The target is an AraC family transcriptional regulator from Clostridiaceae.

Target sequence: MLKTARKMNQAINQERDMTTRQVIQQAKQYIMDNYQNPDLSVEMICRHLHMSPAYFSTMFKKETGQAYIAYLTEIRLNKAVELLNKTDDKTYVIASKVGYQEQNYFSYVFKKKFGVSPTKFRGAR

Starting minibinder sequence: QKEEARRKFLEAMEAAKENPENYPAFLEAFIELMEVTDPLAAFEIHDEFNRMRRYVREKLRRNQ

A model of the two together, with the target as the first chain:
Amino acid sequence: MLKTARKMNQAINQERDMTTRQVIQQAKQYIMDNYQNPDLSVEMICRHLHMSPAYFSTMFKKETGQAYIAYLTEIRLNKAVELLNKTDDKTYVIASKVGYQEQNYFSYVFKKKFGVSPTKFRGAR
Amino acid sequence: QKEEARRKFLEAMEAAKENPENYPAFLEAFIELMEVTDPLAAFEIHDEFNRMRRYVREKLRRNQ
Repeated sequence: MLKTARKMNQAINQERDMTTRQVIQQAKQYIMDNYQNPDLSVEMICRHLHMSPAYFSTMFKKETGQAYIAYLTEIRLNKAVELLNKTDDKTYVIASKVGYQEQNYFSYVFKKKFGVSPTKFRGAR
Repeated sequence: QKEEARRKFLEAMEAAKENPENYPAFLEAFIELMEVTDPLAAFEIHDEFNRMRRYVREKLRRNQ
């Protein structure tokens, strides 16, 4: 009786974890499809996925190893590096293309990740 | 530290609502709050900032 109840709980937990993983994979795809939108928000994602924001934040970190803000920032900044390498676009143009409407905030998060400003990053190659 | 940074953020947000010329100070307060906010909770501050950014742009458009 006790072993059967434990086995049932384990099966229920595994199915719940797989469903959560599937929903978080949908969230990752939604973020990849929408990172250029400066208004992308947890509210938009949660409306799309029918989740509460608090639950989303916790489960996203659990399944991906990263907080949502860190994940989104990483996507945007990796695209920014690509644009810095492939184009002569000015910093504010690159910021806009990767989803930042505030150049100062873009430069701040870029420098936090790479240790140098976008301009110095391009010059230092 | 977090509580003081959040209070300053909320004050700067109200000031920018009343006068859009205060928007640069609001941006600085946002950055400072993000520095001290737990990454798991940081989305709330980011979303609130974006809502206020949209409000300020709307207000400037209407007051032209």

All structures and binding outcomes described here were predicted by computation rather than measured.

## Trial 1: I31L and A42M

The binder changes I31L and A42M sharply decreased predicted affinity and were dropped. I31, on helix 2, had rested against target Y105 and Y108, while A42, on helix 3, only grazed target I69. The variant could not be placed reliably on the target. Either leucine's different branching or methionine's bulk could have spoiled the fit.

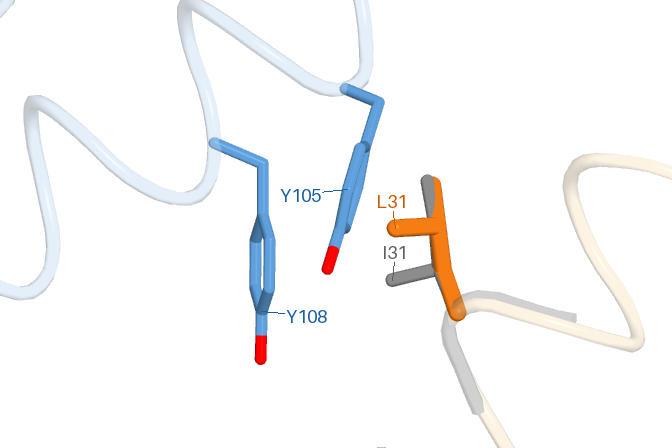
I31L superimposed on the parent pose beside target Y105 and Y108, with the old side chain gray, the new one orange and target residues blue. Only one of the repeated predictions is pictured each time, with dashes for its possible hydrogen bonds; only those that persist from model to model count as bonds in the text.

## Trial 2: I31K

With I31K alone, the design was expected to be a much weaker binder, and the parent sequence stayed. No dependable binding mode emerged. Target Y105 and Y108 probably need a closely fitting hydrophobic partner, whereas lysine brings flexibility and a charge that is costly to bury.

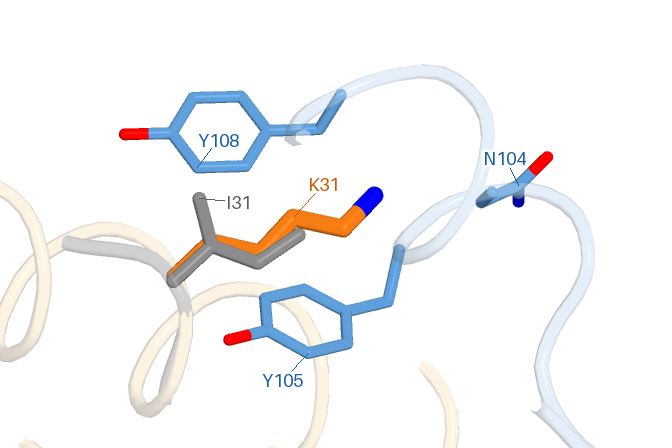
I31K superimposed on the parent pose, with target N104, Y105 and Y108.

## Trial 3: E35R, D47N and R53H

Combining E35R, D47N and R53H caused a large decrease in predicted affinity, so none was kept. Binder E35, on helix 2, had hydrogen-bonded to target Y108. On helix 3, D47 had touched target S41, and R53 had formed a salt bridge with target D39 and a hydrogen bond with Q101. Each change altered a charge at the interface, and without a well-defined complex their effects could not be separated.

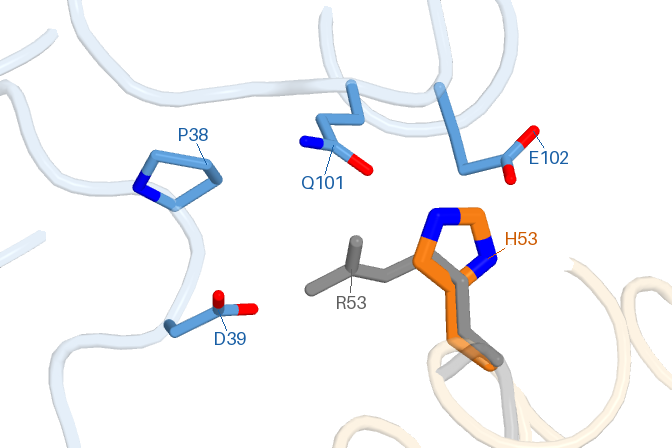
R53H overlaid on the parent pose near target P38, D39, Q101 and E102.

## Trial 4: F43W

F43W, on helix 3, greatly increased predicted affinity and became part of the parent sequence. The phenylalanine had sat among target V42, P53, S57, Y68 and I69. Tryptophan kept these contacts except I69 and added a hydrogen bond to S57. Its indole offers both a broad ring and an NH donor, which plausibly suits a hydrophobic pocket with a serine in it. Binder D47 and R53 also gained hydrogen bonds to the backbone of target E43 and P38, respectively.

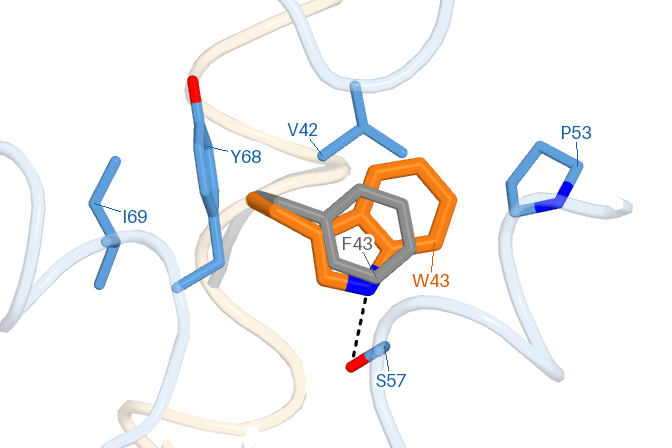
F43W among target V42, P53, S57, Y68 and I69.

## Trial 5: F49K

With F49K, on helix 3, predicted affinity decreased steeply, and the change was discarded. The ring had lain against target E102. Lysine might seem a natural partner for that glutamate, but the variant had no convincing placement. The ring's nonpolar surface probably mattered more than a possible charge pair, either at the interface or within the binder's own fold.

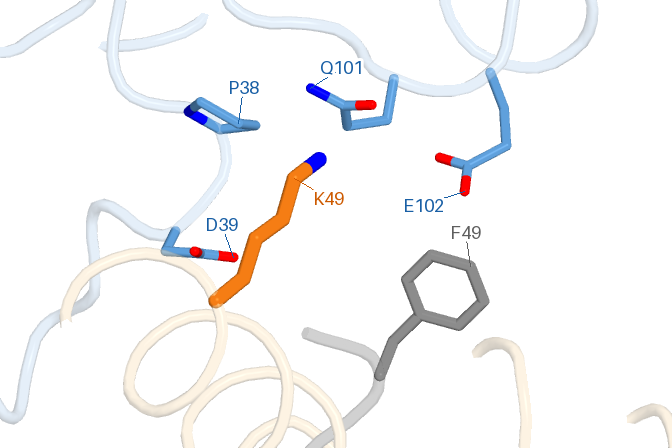
F49K overlaid on the parent pose, with target P38, D39, Q101 and E102.

## Trial 6: L40I and R57E

L40I and R57E together left predicted affinity essentially unchanged and were not adopted. In the binder's loop, I40 preserved leucine's contact with target K61 and its hydrogen bond to target S57, which used the binder's backbone. On helix 3, R57E gave up a hydrogen bond to target Q101. Binder E35 also lost its packing against target Y108, and the bonds to the target backbone gained in trial 4 disappeared. The contacts did not explain why these losses cost so little.

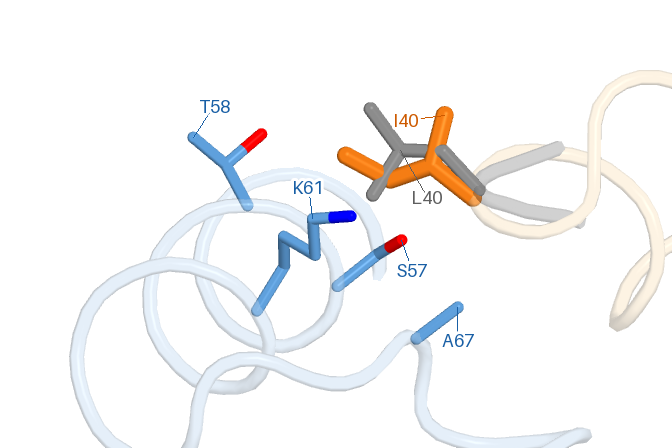
L40I beside target S57, T58, K61 and A67.

## Trial 7: H46M and R53N

The helix 3 changes H46M and R53N were expected to give a far weaker binder and were set aside. H46 had leaned on target I69, while R53 had reached target P38, D39 and Q101. Asparagine is short and neutral, so it probably could not replace the salt bridge to D39. However, the variant's binding mode was uncertain, and H46M may also have contributed.

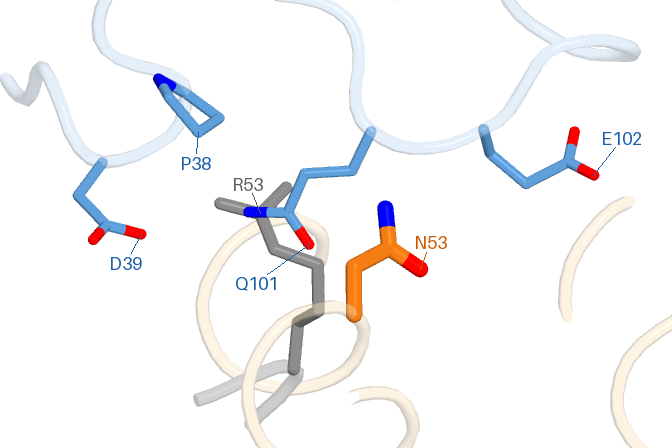
R53N near target P38, D39, Q101 and E102.

## Trial 8: A42N, R53K and R57K

A42N, R53K and R57K, all on helix 3, strongly decreased predicted affinity, leaving the parent sequence in place. No reliable complex was modelled. Lysine retains the charge but lacks the flat, multi-donor guanidinium that R53 had presented to target P38 and D39, and R57 to Q101. Since R57E had been tolerated in trial 6, the likelier causes were R53K or the polar asparagine introduced near target I69.

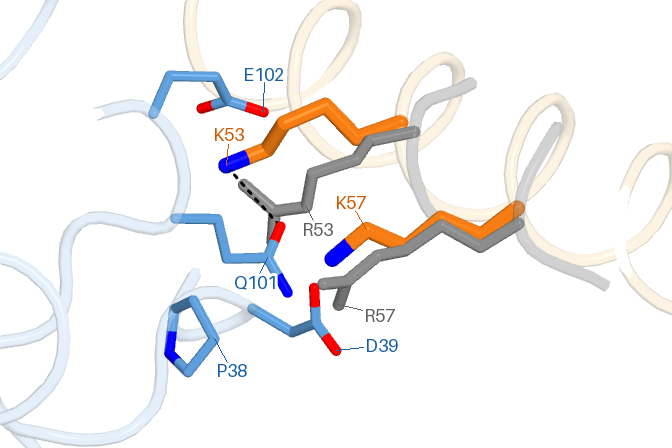
R53K and R57K with target P38, D39, Q101 and E102.

## Trial 9: P39D and Y55E

With P39D and Y55E, predicted affinity increased, and both were carried forward. The binder's loop proline had only brushed target A67 and I69, whereas the aspartate settled against I69. Position 55, on helix 3, made no lasting target contact before or after. Binder R53 gained contact with target E102, while D47 lost its bond to the target E43 backbone. A better-seated loop could explain the gain, but neither change was tested alone.

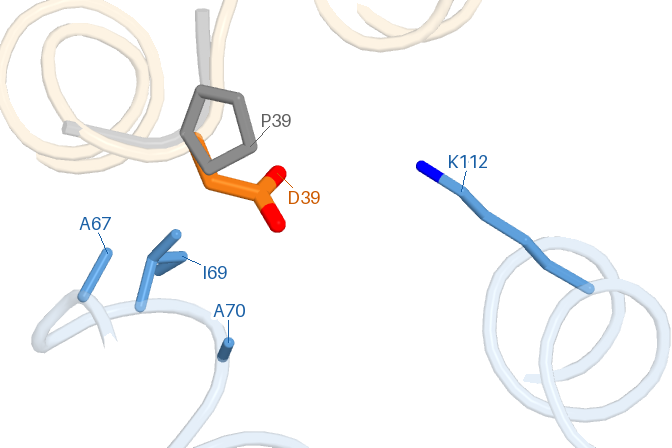
P39D beside target A67, I69, A70 and K112.

## Trial 10: D47E

D47E produced a large decrease in predicted affinity and was rejected. Like aspartate, glutamate touched target S41 and hydrogen-bonded to the V42 backbone, and it added packing against V42. Elsewhere, binder D39 came away from target I69, and R53 exchanged its bond to the target P38 backbone for one to Q101. The extra methylene may have preserved the local bond at the price of displacing the binder.

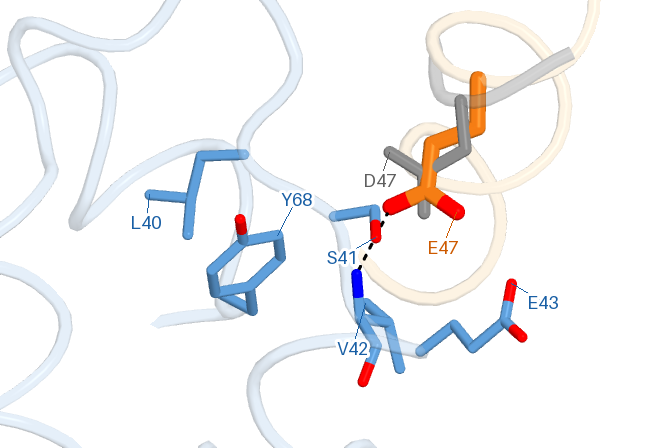
D47E with target L40, S41, V42, E43 and Y68.

## Trial 11: N50L

The N50L variant was expected to be a stronger binder and became the parent sequence. This helix 3 asparagine had scarcely reached target P38, whereas leucine rested on target S41. Binder A42 gained packing against target I69, and D47 gained it against V42 and recovered its bond to the target E43 backbone. Binder D39 and W43 lost contact with target I69 and Y68, respectively. Leucine probably filled a gap where the amide had contributed little.

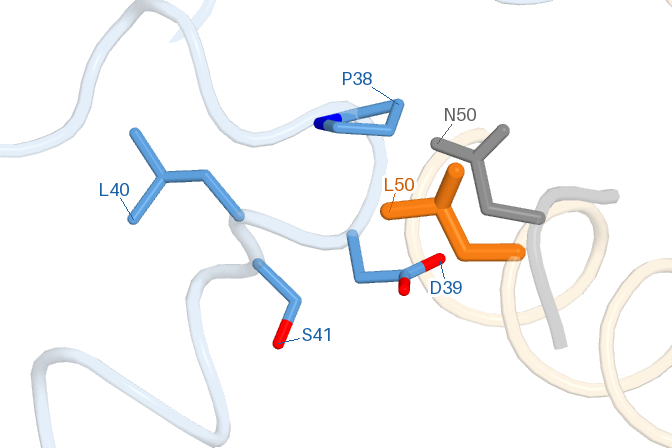
N50L facing target P38, D39, L40 and S41.

## Trial 12: L50K

Changing the same position again, with L50K, markedly decreased predicted affinity, so leucine remained. Lysine left target S41 to touch target D39 and hydrogen-bond to the target L40 backbone. Binder D39 regained target I69, while Y23 lost its packing on target E102. The new hydrogen bond apparently did not repay the cost of replacing nonpolar packing with a charged group.

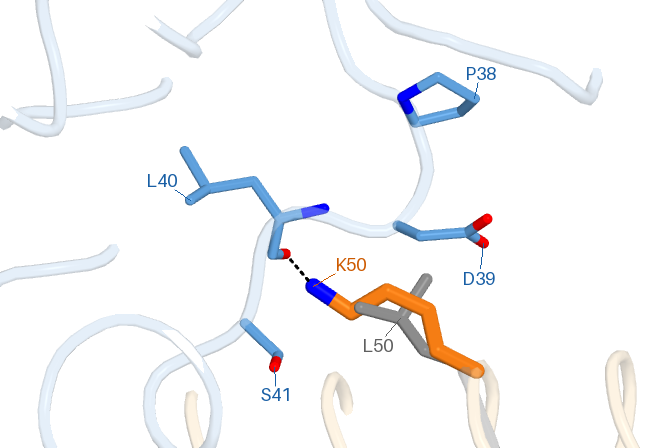
L50K facing target P38, D39, L40 and S41.

## Trial 13: E28Q

E28Q left predicted affinity about level and was not retained. Neither side chain at this helix 2 position engaged the target consistently, so its charge seemed to matter little.

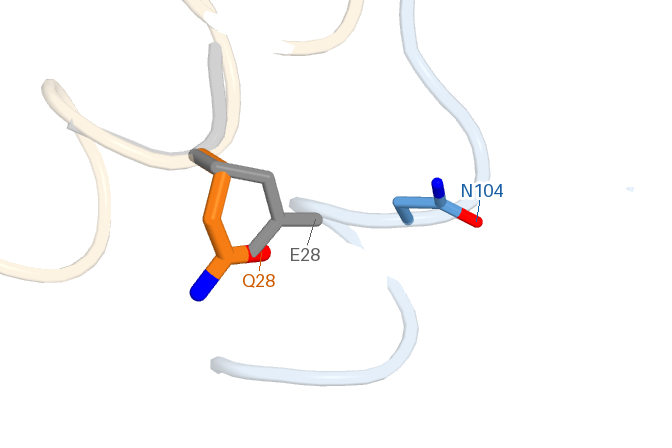
E28Q with target N104.

## Trial 14: A41E

A41E made no appreciable difference to predicted affinity, and the parent sequence stood. Neither residue at this helix 3 position held a target contact, although binder D39 regained its packing on target I69. The glutamate presumably found room in solvent.

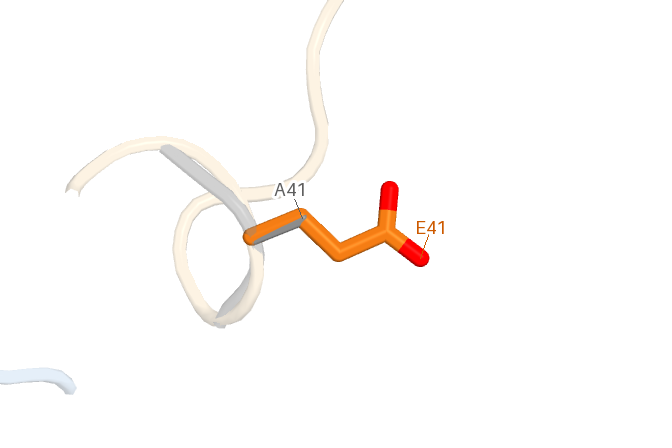
A41E, with no target residue close enough to be shown.

## Trial 15: D47K and F49K

A design carrying D47K and F49K was expected to be a much weaker binder and went no further. D47 had accepted hydrogen bonds from the backbone of target V42 and E43, which lysine's side chain cannot do, and F49 had covered target E102. The variant found no clear binding position. Because F49K had been very damaging alone, the separate cost of D47K remained unknown.

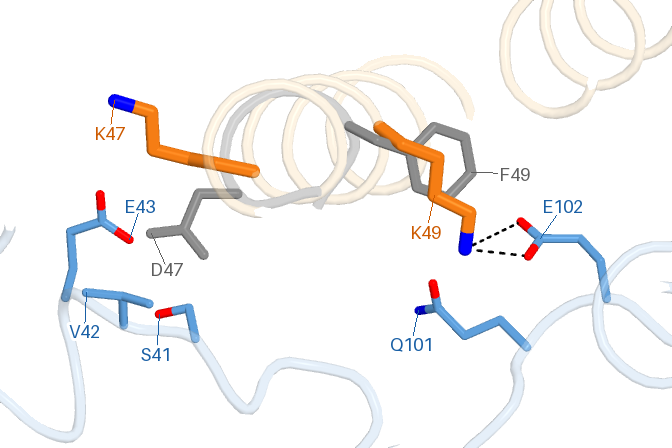
D47K and F49K with target S41, V42, E43, Q101 and E102.

## Trial 16: E14D, Y23F and N63A

Together, E14D, Y23F and N63A increased predicted affinity and were kept. On helix 2, Y23 had packed against and hydrogen-bonded to target E102, whereas phenylalanine, lacking the hydroxyl, only skimmed it. Binder positions 14, on helix 1, and 63, on helix 3, had no persistent target contact in either form. The contacts did not account for the gain, and no single change could be credited.

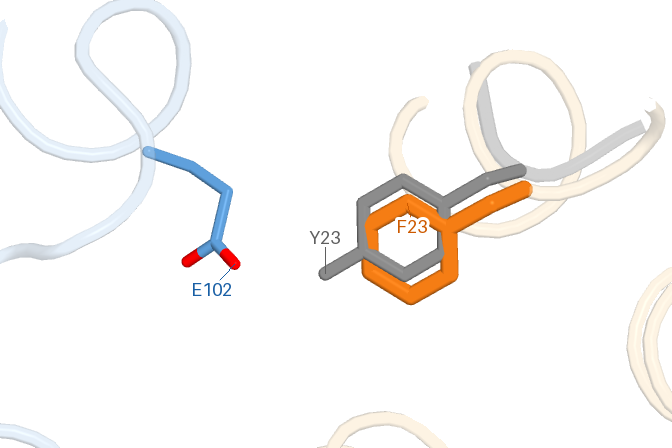
Y23F beside target E102.

## The best design and what the target favors

Trial 16 gave the best design overall, combining E14D, Y23F, P39D, F43W, N50L, Y55E and N63A. It had a confidently modelled interface and was expected to be a far stronger binder than the starting design.

Final sequence: QKEEARRKFLEAMDAAKENPENFPAFLEAFIELMEVTDDLAAWEIHDEFLRMRREVREKLRRAQ

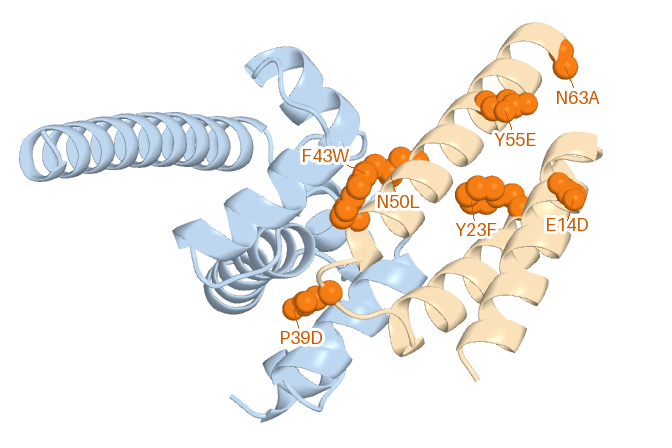
The final complex, with the target pale blue, the binder pale orange and side chains that differ from the start as orange spheres.

The predictions favored hydrophobic contacts along binder helices 2 and 3. Single changes supported tryptophan at 43, packing against target V42 and P53 while bonding to S57, and leucine at 50 against target S41. They also supported keeping isoleucine at 31 against target Y105 and Y108, and phenylalanine at 49 against E102. Binder L27, F30 and H46 extended this surface, though none was tested alone.

Among polar contacts, the predictions favored a short aspartate at binder position 47, accepting bonds from the backbone of target V42 and E43. Arginine at 53, which finally engaged target P38, D39, Q101 and E102, also appeared worth keeping, although it was only ever replaced alongside other changes. Binder positions 28, 40, 41 and 57 tolerated at least one substitution each.

The changes to avoid, according to the predictions, were lysine at binder positions 31, 49 or 50, even where a target acid lay nearby, and the longer glutamate at 47. Fit and side-chain length seemed to count for more here than simple charge matching.